The target is the protein required for attachment to host cells, from Legionellaceae.

Target sequence: MTSNQHATWVLITDSNDCRIYQYIKKPHQLTLIKEIKHPENKLRDTDLTSDKPGHYGTSSSARGAFSQQTDPKEIKIEDFSRSIAKELDSDRNTNAYEKLIVIAPPHMNGLLFQHINKHVKELITHNIEKDLLHLKEHELLEFLHTHL

Starting binder: SEEEVERMVKEVIRKVKEEGKVILKRSLRAQAFAENVAMRAKEEMKKEGYNLRPLAIIDLNKNTITVIFTLEQ

Co-folded model of the target and the binder:
Amino acid sequence: MTSNQHATWVLITDSNDCRIYQYIKKPHQLTLIKEIKHPENKLRDTDLTSDKPGHYGTSSSARGAFSQQTDPKEIKIEDFSRSIAKELDSDRNTNAYEKLIVIAPPHMNGLLFQHINKHVKELITHNIEKDLLHLKEHELLEFLHTHL
Amino acid sequence: SEEEVERMVKEVIRKVKEEGKVILKRSLRAQAFAENVAMRAKEEMKKEGYNLRPLAIIDLNKNTITVIFTLEQ
């Protein structure tokens, strides 16, 4: 247990969801500290019994029926990457982390690096172009232990 | 409650139409409320032909949820 003055953060993201963990080498531990996501990507981990289930009626058909003049998926992903970059810079300004490990598939990785400012980039110690958001926490910890 | 969700949805819609962006920040205890507001506001705006984009930031250290609503063209 130490102060966060030397905190290492692990950011894992795809185009829709971002999780940020604090990583501690001794002992090897991950603690989830932040999530950035679109709420309509409600996952099975969200209990819908208190919401308007089924009557919400937002079947995927309405969302997927659009003809595209501009690629709205790409605009959405780029906006998401900008939001993540802004959050990382805000947290840097409050000294919440000293080192950053980035894990994202290649396209999202490229967009994120396009929008991260140079001050945040200087704190990135590892950049891993993989889609690892599906890993369980212990699998992610093992991956980090092996590759760091 | 449903009544509180309905009031907040209306307020989010009113403000986002006026300002293009609205931020809803609550304690994480109210995560389900904030996510319900986000989903309903998006659906209501869609009926009017608007593309409302909610983004949730869940901060476990501060115990907060922040939903940023942005109106796209």
């Amino acid at each position: 247990m130490t102060s966060n003055q030397h905190a290492t953060w692990v950011l894992i993201t795809d185009s829709n969801d971002c999780r940020i963990y604090q990583y501690i080498k001794k002992p090897h531990q991950l603690t989830l500290i932040k999530e950035i996501k679109h709420p309509e990507n409600k996952l099975r981990d969200t209990d819908l019994t208190s919401d308007k289930p089924g009557h919400y009626g937002t079947s995927s058909s309405a969302r997927g029926a659009f003809s595209q003049q501009t690629d709205p998926k790409e605009i959405k992903i780029e906006d998401f990457s900008r939001s993540i970059a802004k959050e990382l810079d805000s947290d840097r300004n409050t000294n919440a982390y000293e080192k950053l490990i980035v894990i994202a598939p290649p396209h999202m990785n490229g967009l994120l690096f396009q929008h991260i400012n140079k001050h945040v980039k200087e704190l990135i110690t590892h950049n891993i172009e993989k889609d690892l958001l599906h890993l369980k926490e212990h699998e992610l910890l093992e991956f980090l232990h092996t590759h760091l | 409650s449903e009544e509180e969700v309905e009031r907040m949805v209306k307020e989010v819609i009113r403000k986002v139409k006026e300002e293009g962006k609205v931020i809803l920040k609550r304690s994480l205890r109210a995560q389900a409320f904030a996510e319900n507001v986000a989903m309903r506001a998006k659906e209501e705006m869609k009926k009017e032909g608007y593309n409302l984009r909610p983004l949730a930031i869940i901060d476990l250290n501060k115990n907060t949820i922040t939903v940023i609503f942005t109106l796209e063209q």

All structures here are computed, and whether a swap raises or lowers binding is a prediction that no measurement has confirmed.

What happens when binder Leu55 and Asp59 both go to Phe? Leu55 rests against target Ile36 and Phe80, and Asp59 forms a salt bridge with target Lys34. Predicted affinity decreases sharply, and the candidate has no reliable docked position. A rigid ring may fit poorly where leucine sat, and the salt bridge is forfeited, so either swap could be responsible.

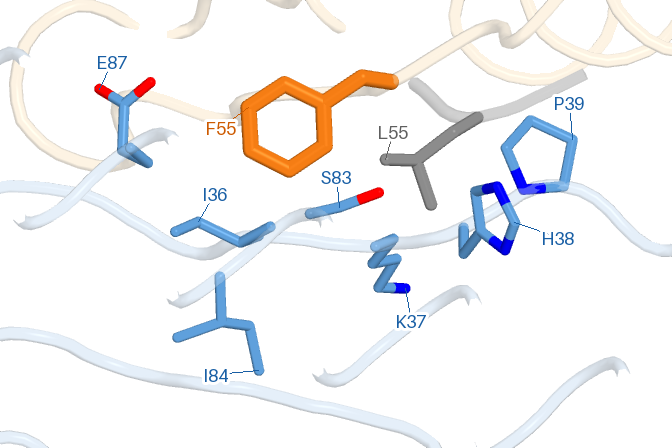
Binder Leu55 to Phe near target Ile36, His38 and Ser83, with the old side chain gray, the new one orange and target residues blue. Only one of the repeated predictions is pictured each time, with dashes for its possible hydrogen bonds; the discussion ignores those that don't recur across predictions.

How do binder Ile57 to Lys and Leu60 to Phe fare? Ile57 lies against target Lys34, Ile36 and Glu87, while Leu60 touches target Leu32 and Ile33 and shares a backbone hydrogen bond with the latter. The candidate ranks far worse and cannot be placed with confidence. Putting a charge against Ile36 may be costly.

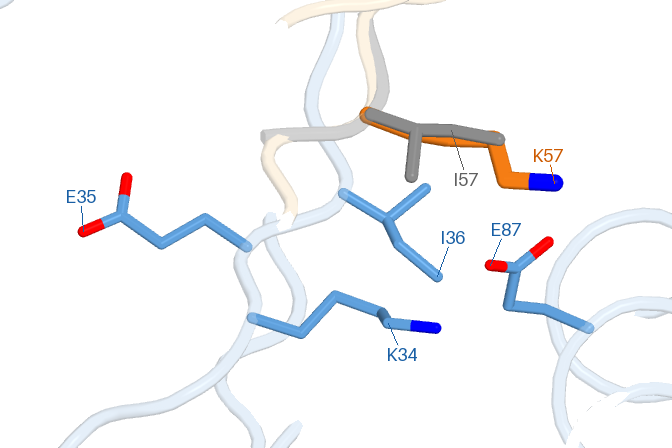
Binder Ile57 to Lys, overlaid near target Lys34, Ile36 and Glu87.

What about binder Lys46 to Arg with Arg53 to Leu? Lys46 has no lasting target contact, whereas Arg53 leans on target Lys76 and pairs with target Asp79. Predicted binding is greatly improved, and this candidate becomes the template, the design that further swaps build on. Neither new residue holds a steady contact, so the contacts do not explain the gain. Removing a positive charge beside Lys76 may help, but the swaps are not separated.

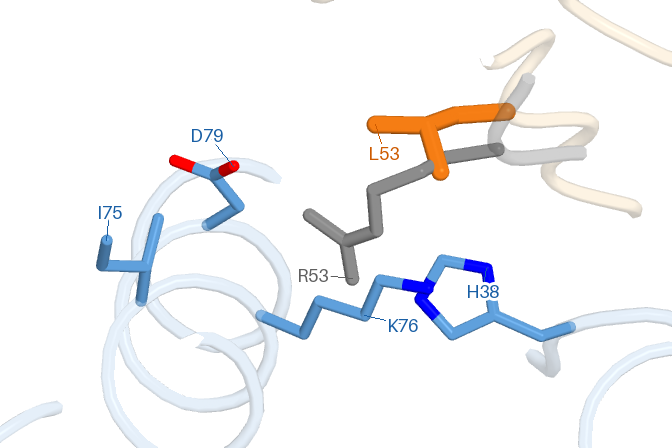
Binder Arg53 to Leu near target Ile75, Lys76 and Asp79.

Where does returning binder Leu53 to Arg lead, together with Leu55 to Ala? Leu53 has no steady partner, and Leu55 now touches target Ile36, His38 and Phe80. The pair is predicted to weaken binding severely, with no dependable pose. Alanine probably leaves that largely nonpolar patch uncovered, and the restored arginine may add to the loss.

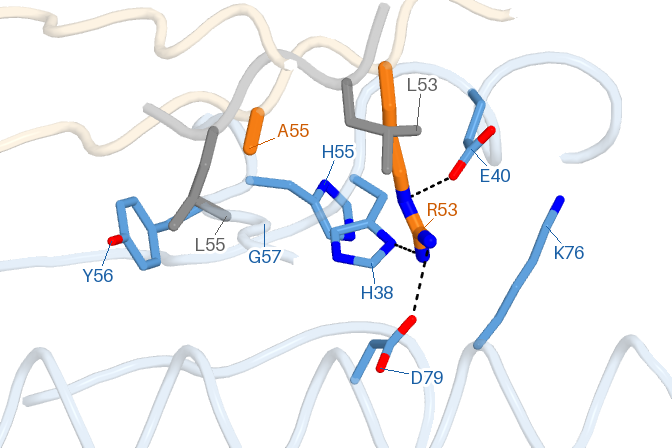
Binder Leu55 to Ala and Leu53 to Arg near target His38, Lys76 and Asp79.

How does the template respond to Ile57 to Glu and Leu60 to Ser? These binder residues cover target Lys34, Ile36 and Glu87, and Leu32 and Ile33, respectively. The candidate is far inferior by the score, and its placement is uncertain. Both swaps remove hydrophobic surface, and glutamate may also be repelled by Glu87.

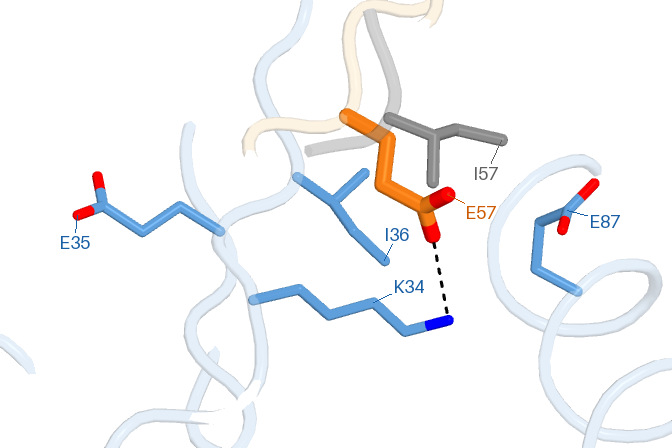
Binder Ile57 to Glu near target Lys34, Ile36 and Glu87.

What comes of binder Ala38 to Arg, Leu53 to Arg, Leu55 to Ala and Leu60 to Glu? Ala38 grazes target Pro39, Leu53 has no steady contact, Leu55 covers the target's Phe80 patch, and Leu60 meets target Leu32 and Ile33. Predicted affinity decreases steeply, and no convincing pose emerges. Losing the leucines at 55 and 60 plausibly strips the nonpolar anchors, though no swap can be singled out.

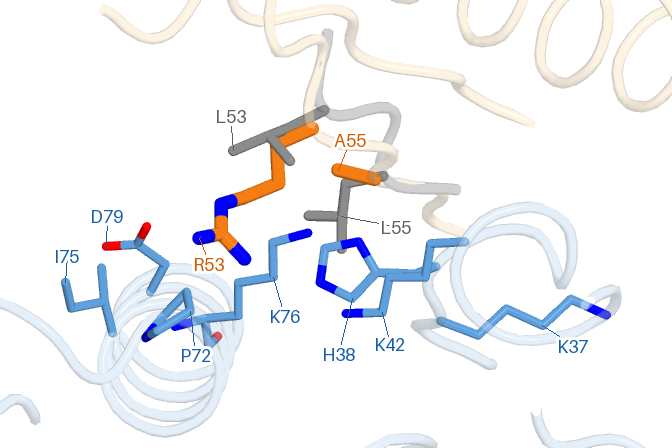
Binder Leu55 to Ala and Leu53 to Arg, overlaid near target His38, Lys76 and Asp79.

What if binder Leu55 goes to Ala and Leu60 to Phe? The first touches target Ile36, His38 and Phe80, the second target Leu32 and Ile33. The result ranks far worse. The binder docks elsewhere, with Ala55 on target Lys130 and Phe60 on target Ile124, Thr125 and Asn127, bonding to the Thr125 backbone. The move suggests that the original site no longer holds it well.

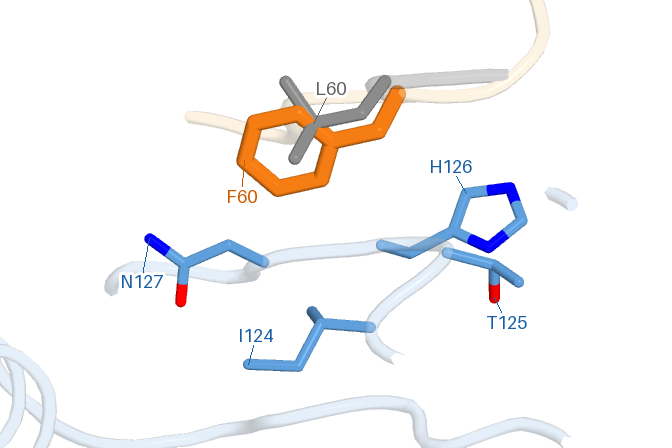
Binder Leu60 to Phe, overlaid near target Ile124, Thr125 and Asn127.

And binder Leu55 to Met with Asn61 to Phe? Leu55 sits on target Ile36, His38 and Phe80, and Asn61 on target Ile33. Predicted binding is much reduced. Yet Met55 keeps those partners and adds target Ser83, while Phe61 keeps Ile33 and adds target Thr31. Contacts alone do not account for the loss, and shape may matter more than reach.

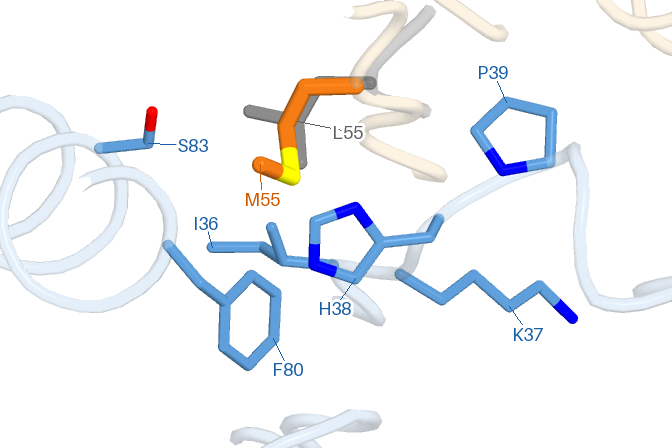
Binder Leu55 to Met near target Ile36, His38, Phe80 and Ser83.

What do binder Leu55 to Asn and Ile57 to Arg do? Both old residues touch target Ile36, with Leu55 also on His38 and Phe80, and Ile57 on Lys34 and Glu87. The swaps are predicted to weaken binding greatly, leaving the pose unresolved. Polar groups are probably poor cover for Ile36, even with Glu87 available to pair with arginine.

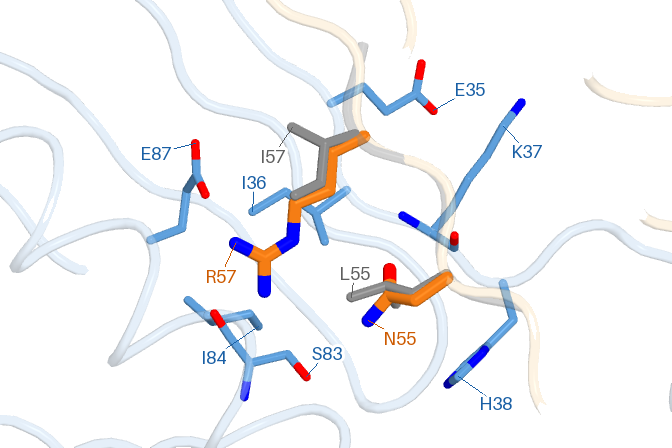
Binder Leu55 to Asn and Ile57 to Arg, overlaid near target Ile36, His38 and Glu87.

How does binder Leu55 to Asn fare alongside Ile58 to Asn? Leu55 covers the target's Phe80 patch, and Ile58 bonds backbone to backbone with target Glu35. This candidate ranks far below the template. In a shifted pose, Asn55 hydrogen-bonds to target His38 and Asp79 and touches Phe80 and Ser83, while Asn58 adds a hydrogen bond to Glu35. Such bonds must compete with water and apparently do not repay the lost hydrophobic packing.

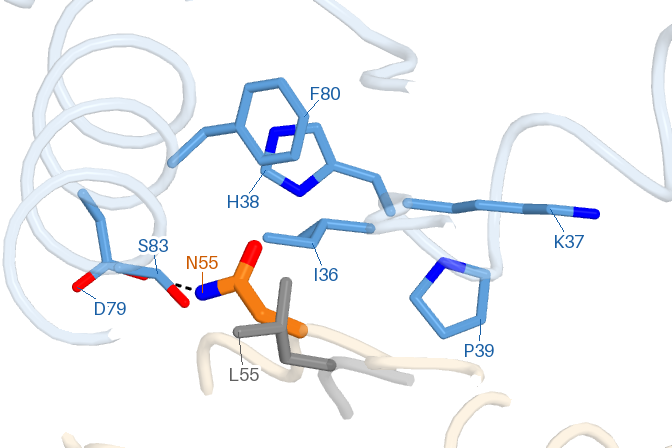
Binder Leu55 to Asn near target His38, Asp79, Phe80 and Ser83.

What follows from binder Lys42 to Glu with Leu55 to Phe? Lys42 has no steady contact in this template, and Leu55 meets target Ile36, His38 and Phe80. Predicted affinity decreases greatly. The binder relocates, placing Phe55 on target Lys130 and Phe143, while Glu42 finds no lasting partner. The ring may not fit the original site, though the charge reversal could contribute.

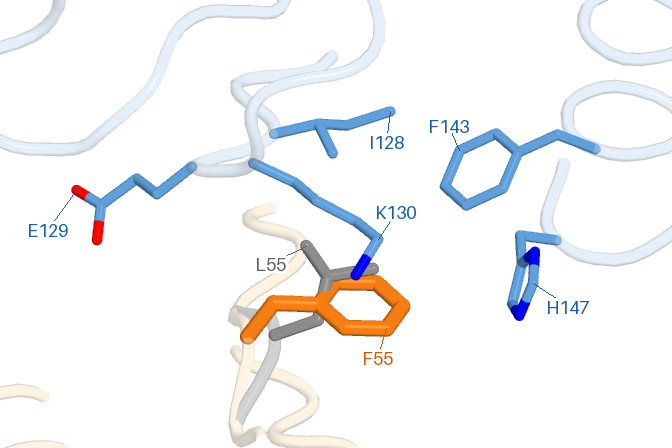
Binder Leu55 to Phe, overlaid near target Lys130 and Phe143.

What is the effect of binder Val5 to Ile and Met39 to Ile? Val5 makes no steady target contact, and Met39 only brushes target Pro39. The pair is predicted to strengthen binding and is carried into the template. Ile39 now packs against Pro39, as does binder Glu35, while Ile5 stays out of steady contact. A snugger cover for the proline ring is a likely reason, although Ile5 could help within the fold.

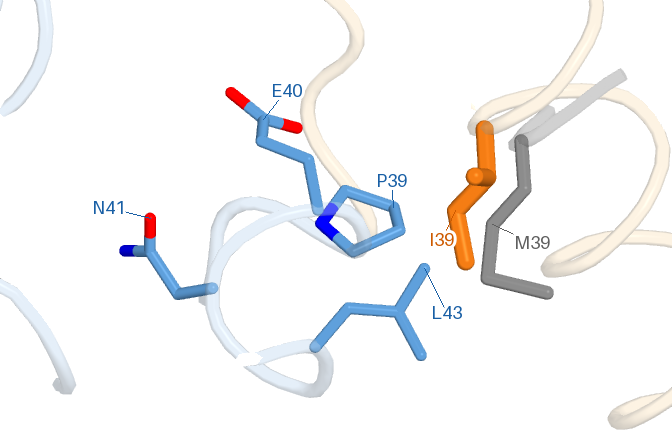
Binder Met39 to Ile near target Pro39, Glu40 and Leu43.

How do binder Met8 to Gln, Pro54 to Ile, Asn61 to Met and Glu72 to Lys work together? Met8 has no steady contact, Pro54 touches target Pro39 and hydrogen-bonds to His38 through the backbone, Asn61 touches target Ile33, and Glu72 lies near the like-charged target Asp79. The candidate is superior by the score and becomes the template. Ile54 rests on target Pro39 and Glu40, Met61 on Ile33 and Lys72 on Ile75, while Gln8 has no steady partner. Binder Leu53 also reaches Asp79. Relief of charge repulsion and a more strand-friendly residue at 54 may both contribute.

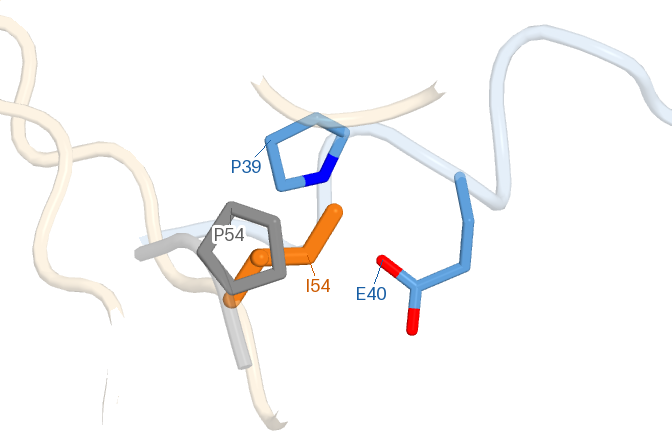
Binder Pro54 to Ile near target Pro39 and Glu40.

What happens with binder Ala38 to Phe and Ala56 to Met? Both alanines touch target Pro39, and Ala56 also bonds to the backbone of target Lys37. Predicted binding is reduced. Phe38 extends to target Lys42 and Leu43, and Met56 keeps the backbone bond but packs on Lys37 instead of Pro39. Binder Ile39 loses Pro39 too, suggesting that the added bulk disturbs a close fit.

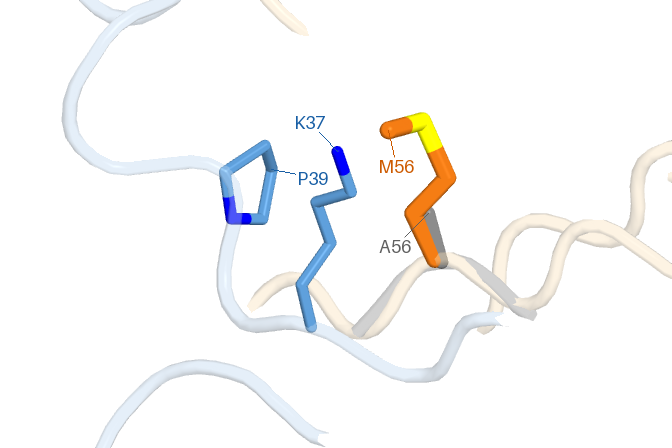
Binder Ala56 to Met near target Lys37 and Pro39.

What about binder Gln31 to Asn, Ala38 to Asn, Leu55 to Phe and Ile57 to Val? On the target, Gln31 skims Lys37, Ala38 touches Pro39, Leu55 meets His38 and Phe80, and Ile57 meets Ile36 and Glu87. The candidate ranks far worse. Asn31 has no steady contact, Asn38 and Val57 only graze the target, and Phe55 lies on target Ser83 instead of Phe80. Looser packing across the site probably explains the decline.

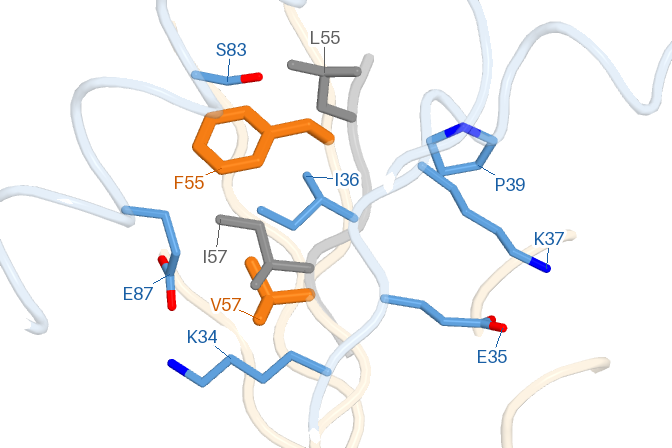
Binder Leu55 to Phe and Ile57 to Val near target Ile36, Ser83 and Glu87.

Where do binder Glu35 to Ala and Leu53 to Val lead? Glu35 touches target Pro39 and forms a salt bridge with target Lys42, while Leu53 rests on target Lys76 and Asp79. A large decrease in affinity is predicted. The pose shifts, with Ala35 just brushing target Leu43 and Val53 target His38, and binder Ala38 and Ile39 leave Pro39. The longer side chains may have braced the binder in place.

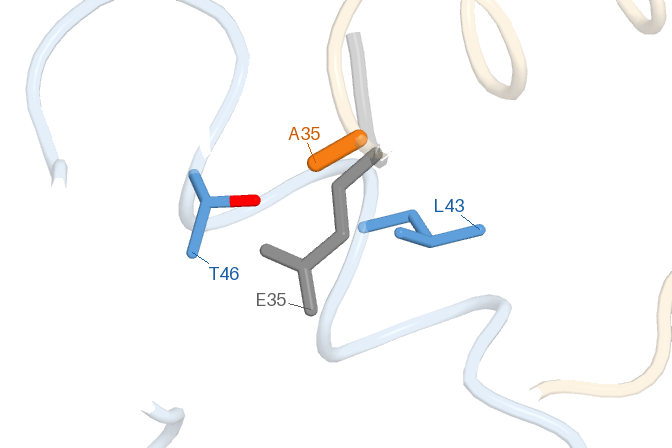
Binder Glu35 to Ala, overlaid near target Leu43 and Thr46.

What if binder Ala56 and Leu60 both go to Tyr? Ala56 touches target Pro39 and Leu60 touches target Leu32 and Ile33, and both make backbone bonds to the target. The candidate is inferior by the score. These contacts survive, and Tyr60 adds target Lys34 and a hydrogen bond to target Glu35. However, binder Ala38 and Ile39 lose Pro39, and binder Glu35 loses its salt bridge, perhaps because the ring at 56 pushes their helix away.

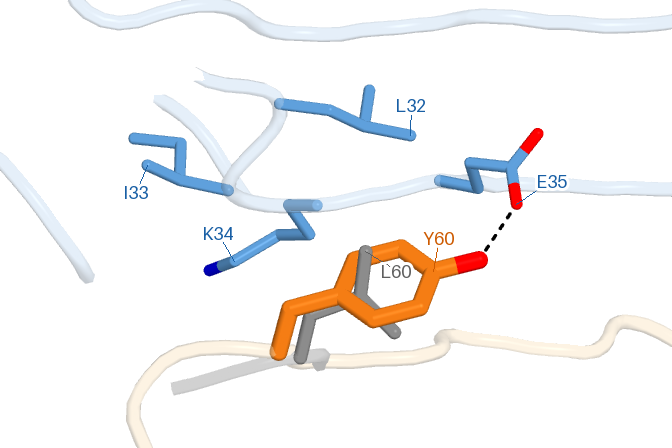
Binder Leu60 to Tyr near target Leu32, Ile33, Lys34 and Glu35.

How do binder Ala56 to Trp and Ile57 to Arg fare? Ala56 sits against target Pro39 and bonds to the Lys37 backbone, and Ile57 covers target Ile36 and Glu87. Predicted binding is greatly reduced, with no trustworthy pose. Tryptophan may crowd the paired strands, while arginine brings charge to a nonpolar contact.

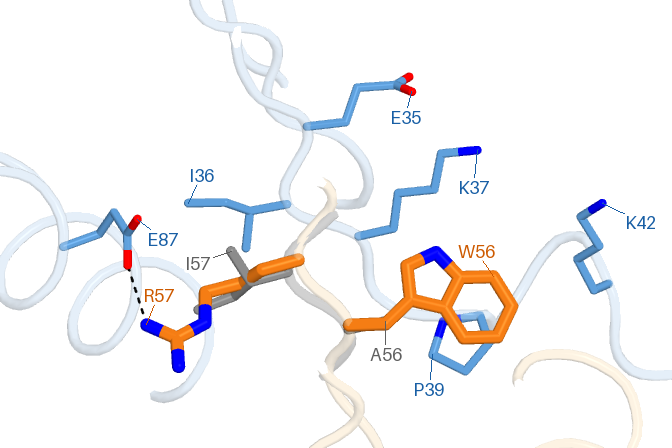
Binder Ala56 to Trp and Ile57 to Arg near target Ile36, Lys37, Pro39 and Glu87.

What do binder Ile54 to Lys and Met61 to Leu bring? Ile54 lies on target Pro39 and Glu40, and Met61 on target Ile33. The candidate ranks far worse and cannot be docked reliably. Lysine may cover Pro39 poorly despite the nearby Glu40, although the milder swap at 61 cannot be excluded.

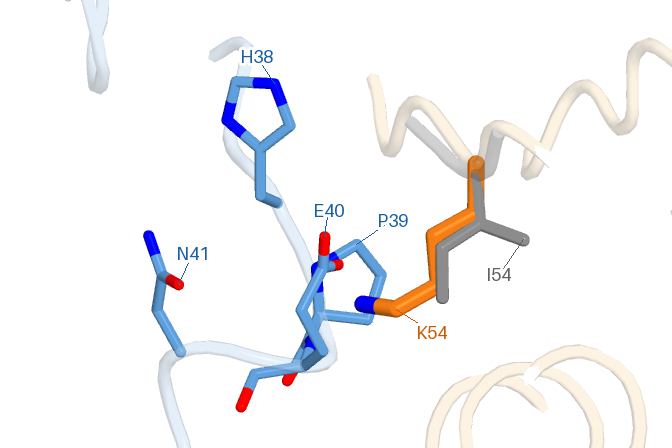
Binder Ile54 to Lys, overlaid near target Pro39 and Glu40.

The best design is the template carrying Val5 to Ile, Met8 to Gln, Met39 to Ile, Lys46 to Arg, Arg53 to Leu, Pro54 to Ile, Asn61 to Met and Glu72 to Lys. It ranks far better than the start, and its interface is predicted with confidence.

Final binder: SEEEIERQVKEVIRKVKEEGKVILKRSLRAQAFAENVAIRAKEEMRKEGYNLLILAIIDLMKNTITVIFTLKQ

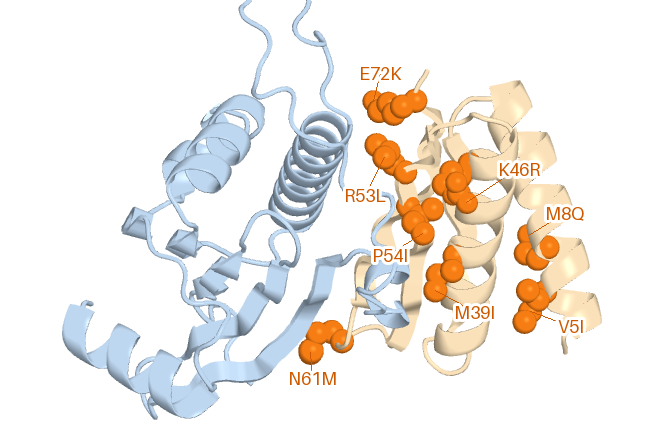
The whole final complex, with the target pale blue, the binder pale orange and side chains that differ from the start as orange spheres.

The predictions favor a binder strand that pairs with the target's strand, with backbone bonds from binder Ala56, Ile58 and Leu60 to target Lys37, Glu35 and Ile33. Along it they favor aliphatic side chains: Leu55 on target His38 and Phe80, Ile57 on target Ile36, and Leu60 on target Leu32 and Ile33. Target Pro39 is best covered by small Ala38 and Ala56 together with Ile39 and Ile54, while binder Glu35 pairs with target Lys42. Near the target's Ile75 to Asp79 stretch, the favored combination is binder Leu53 and Lys72.

The predictions disfavor replacing binder Leu55, putting charge at 54, 57 or 60, adding bulk at 38 or 56, and shortening 35 and 53 together. Because swaps always come in groups, these preferences are inferences, but they suggest that close nonpolar fit matters more here than extra contacts or hydrogen bonds.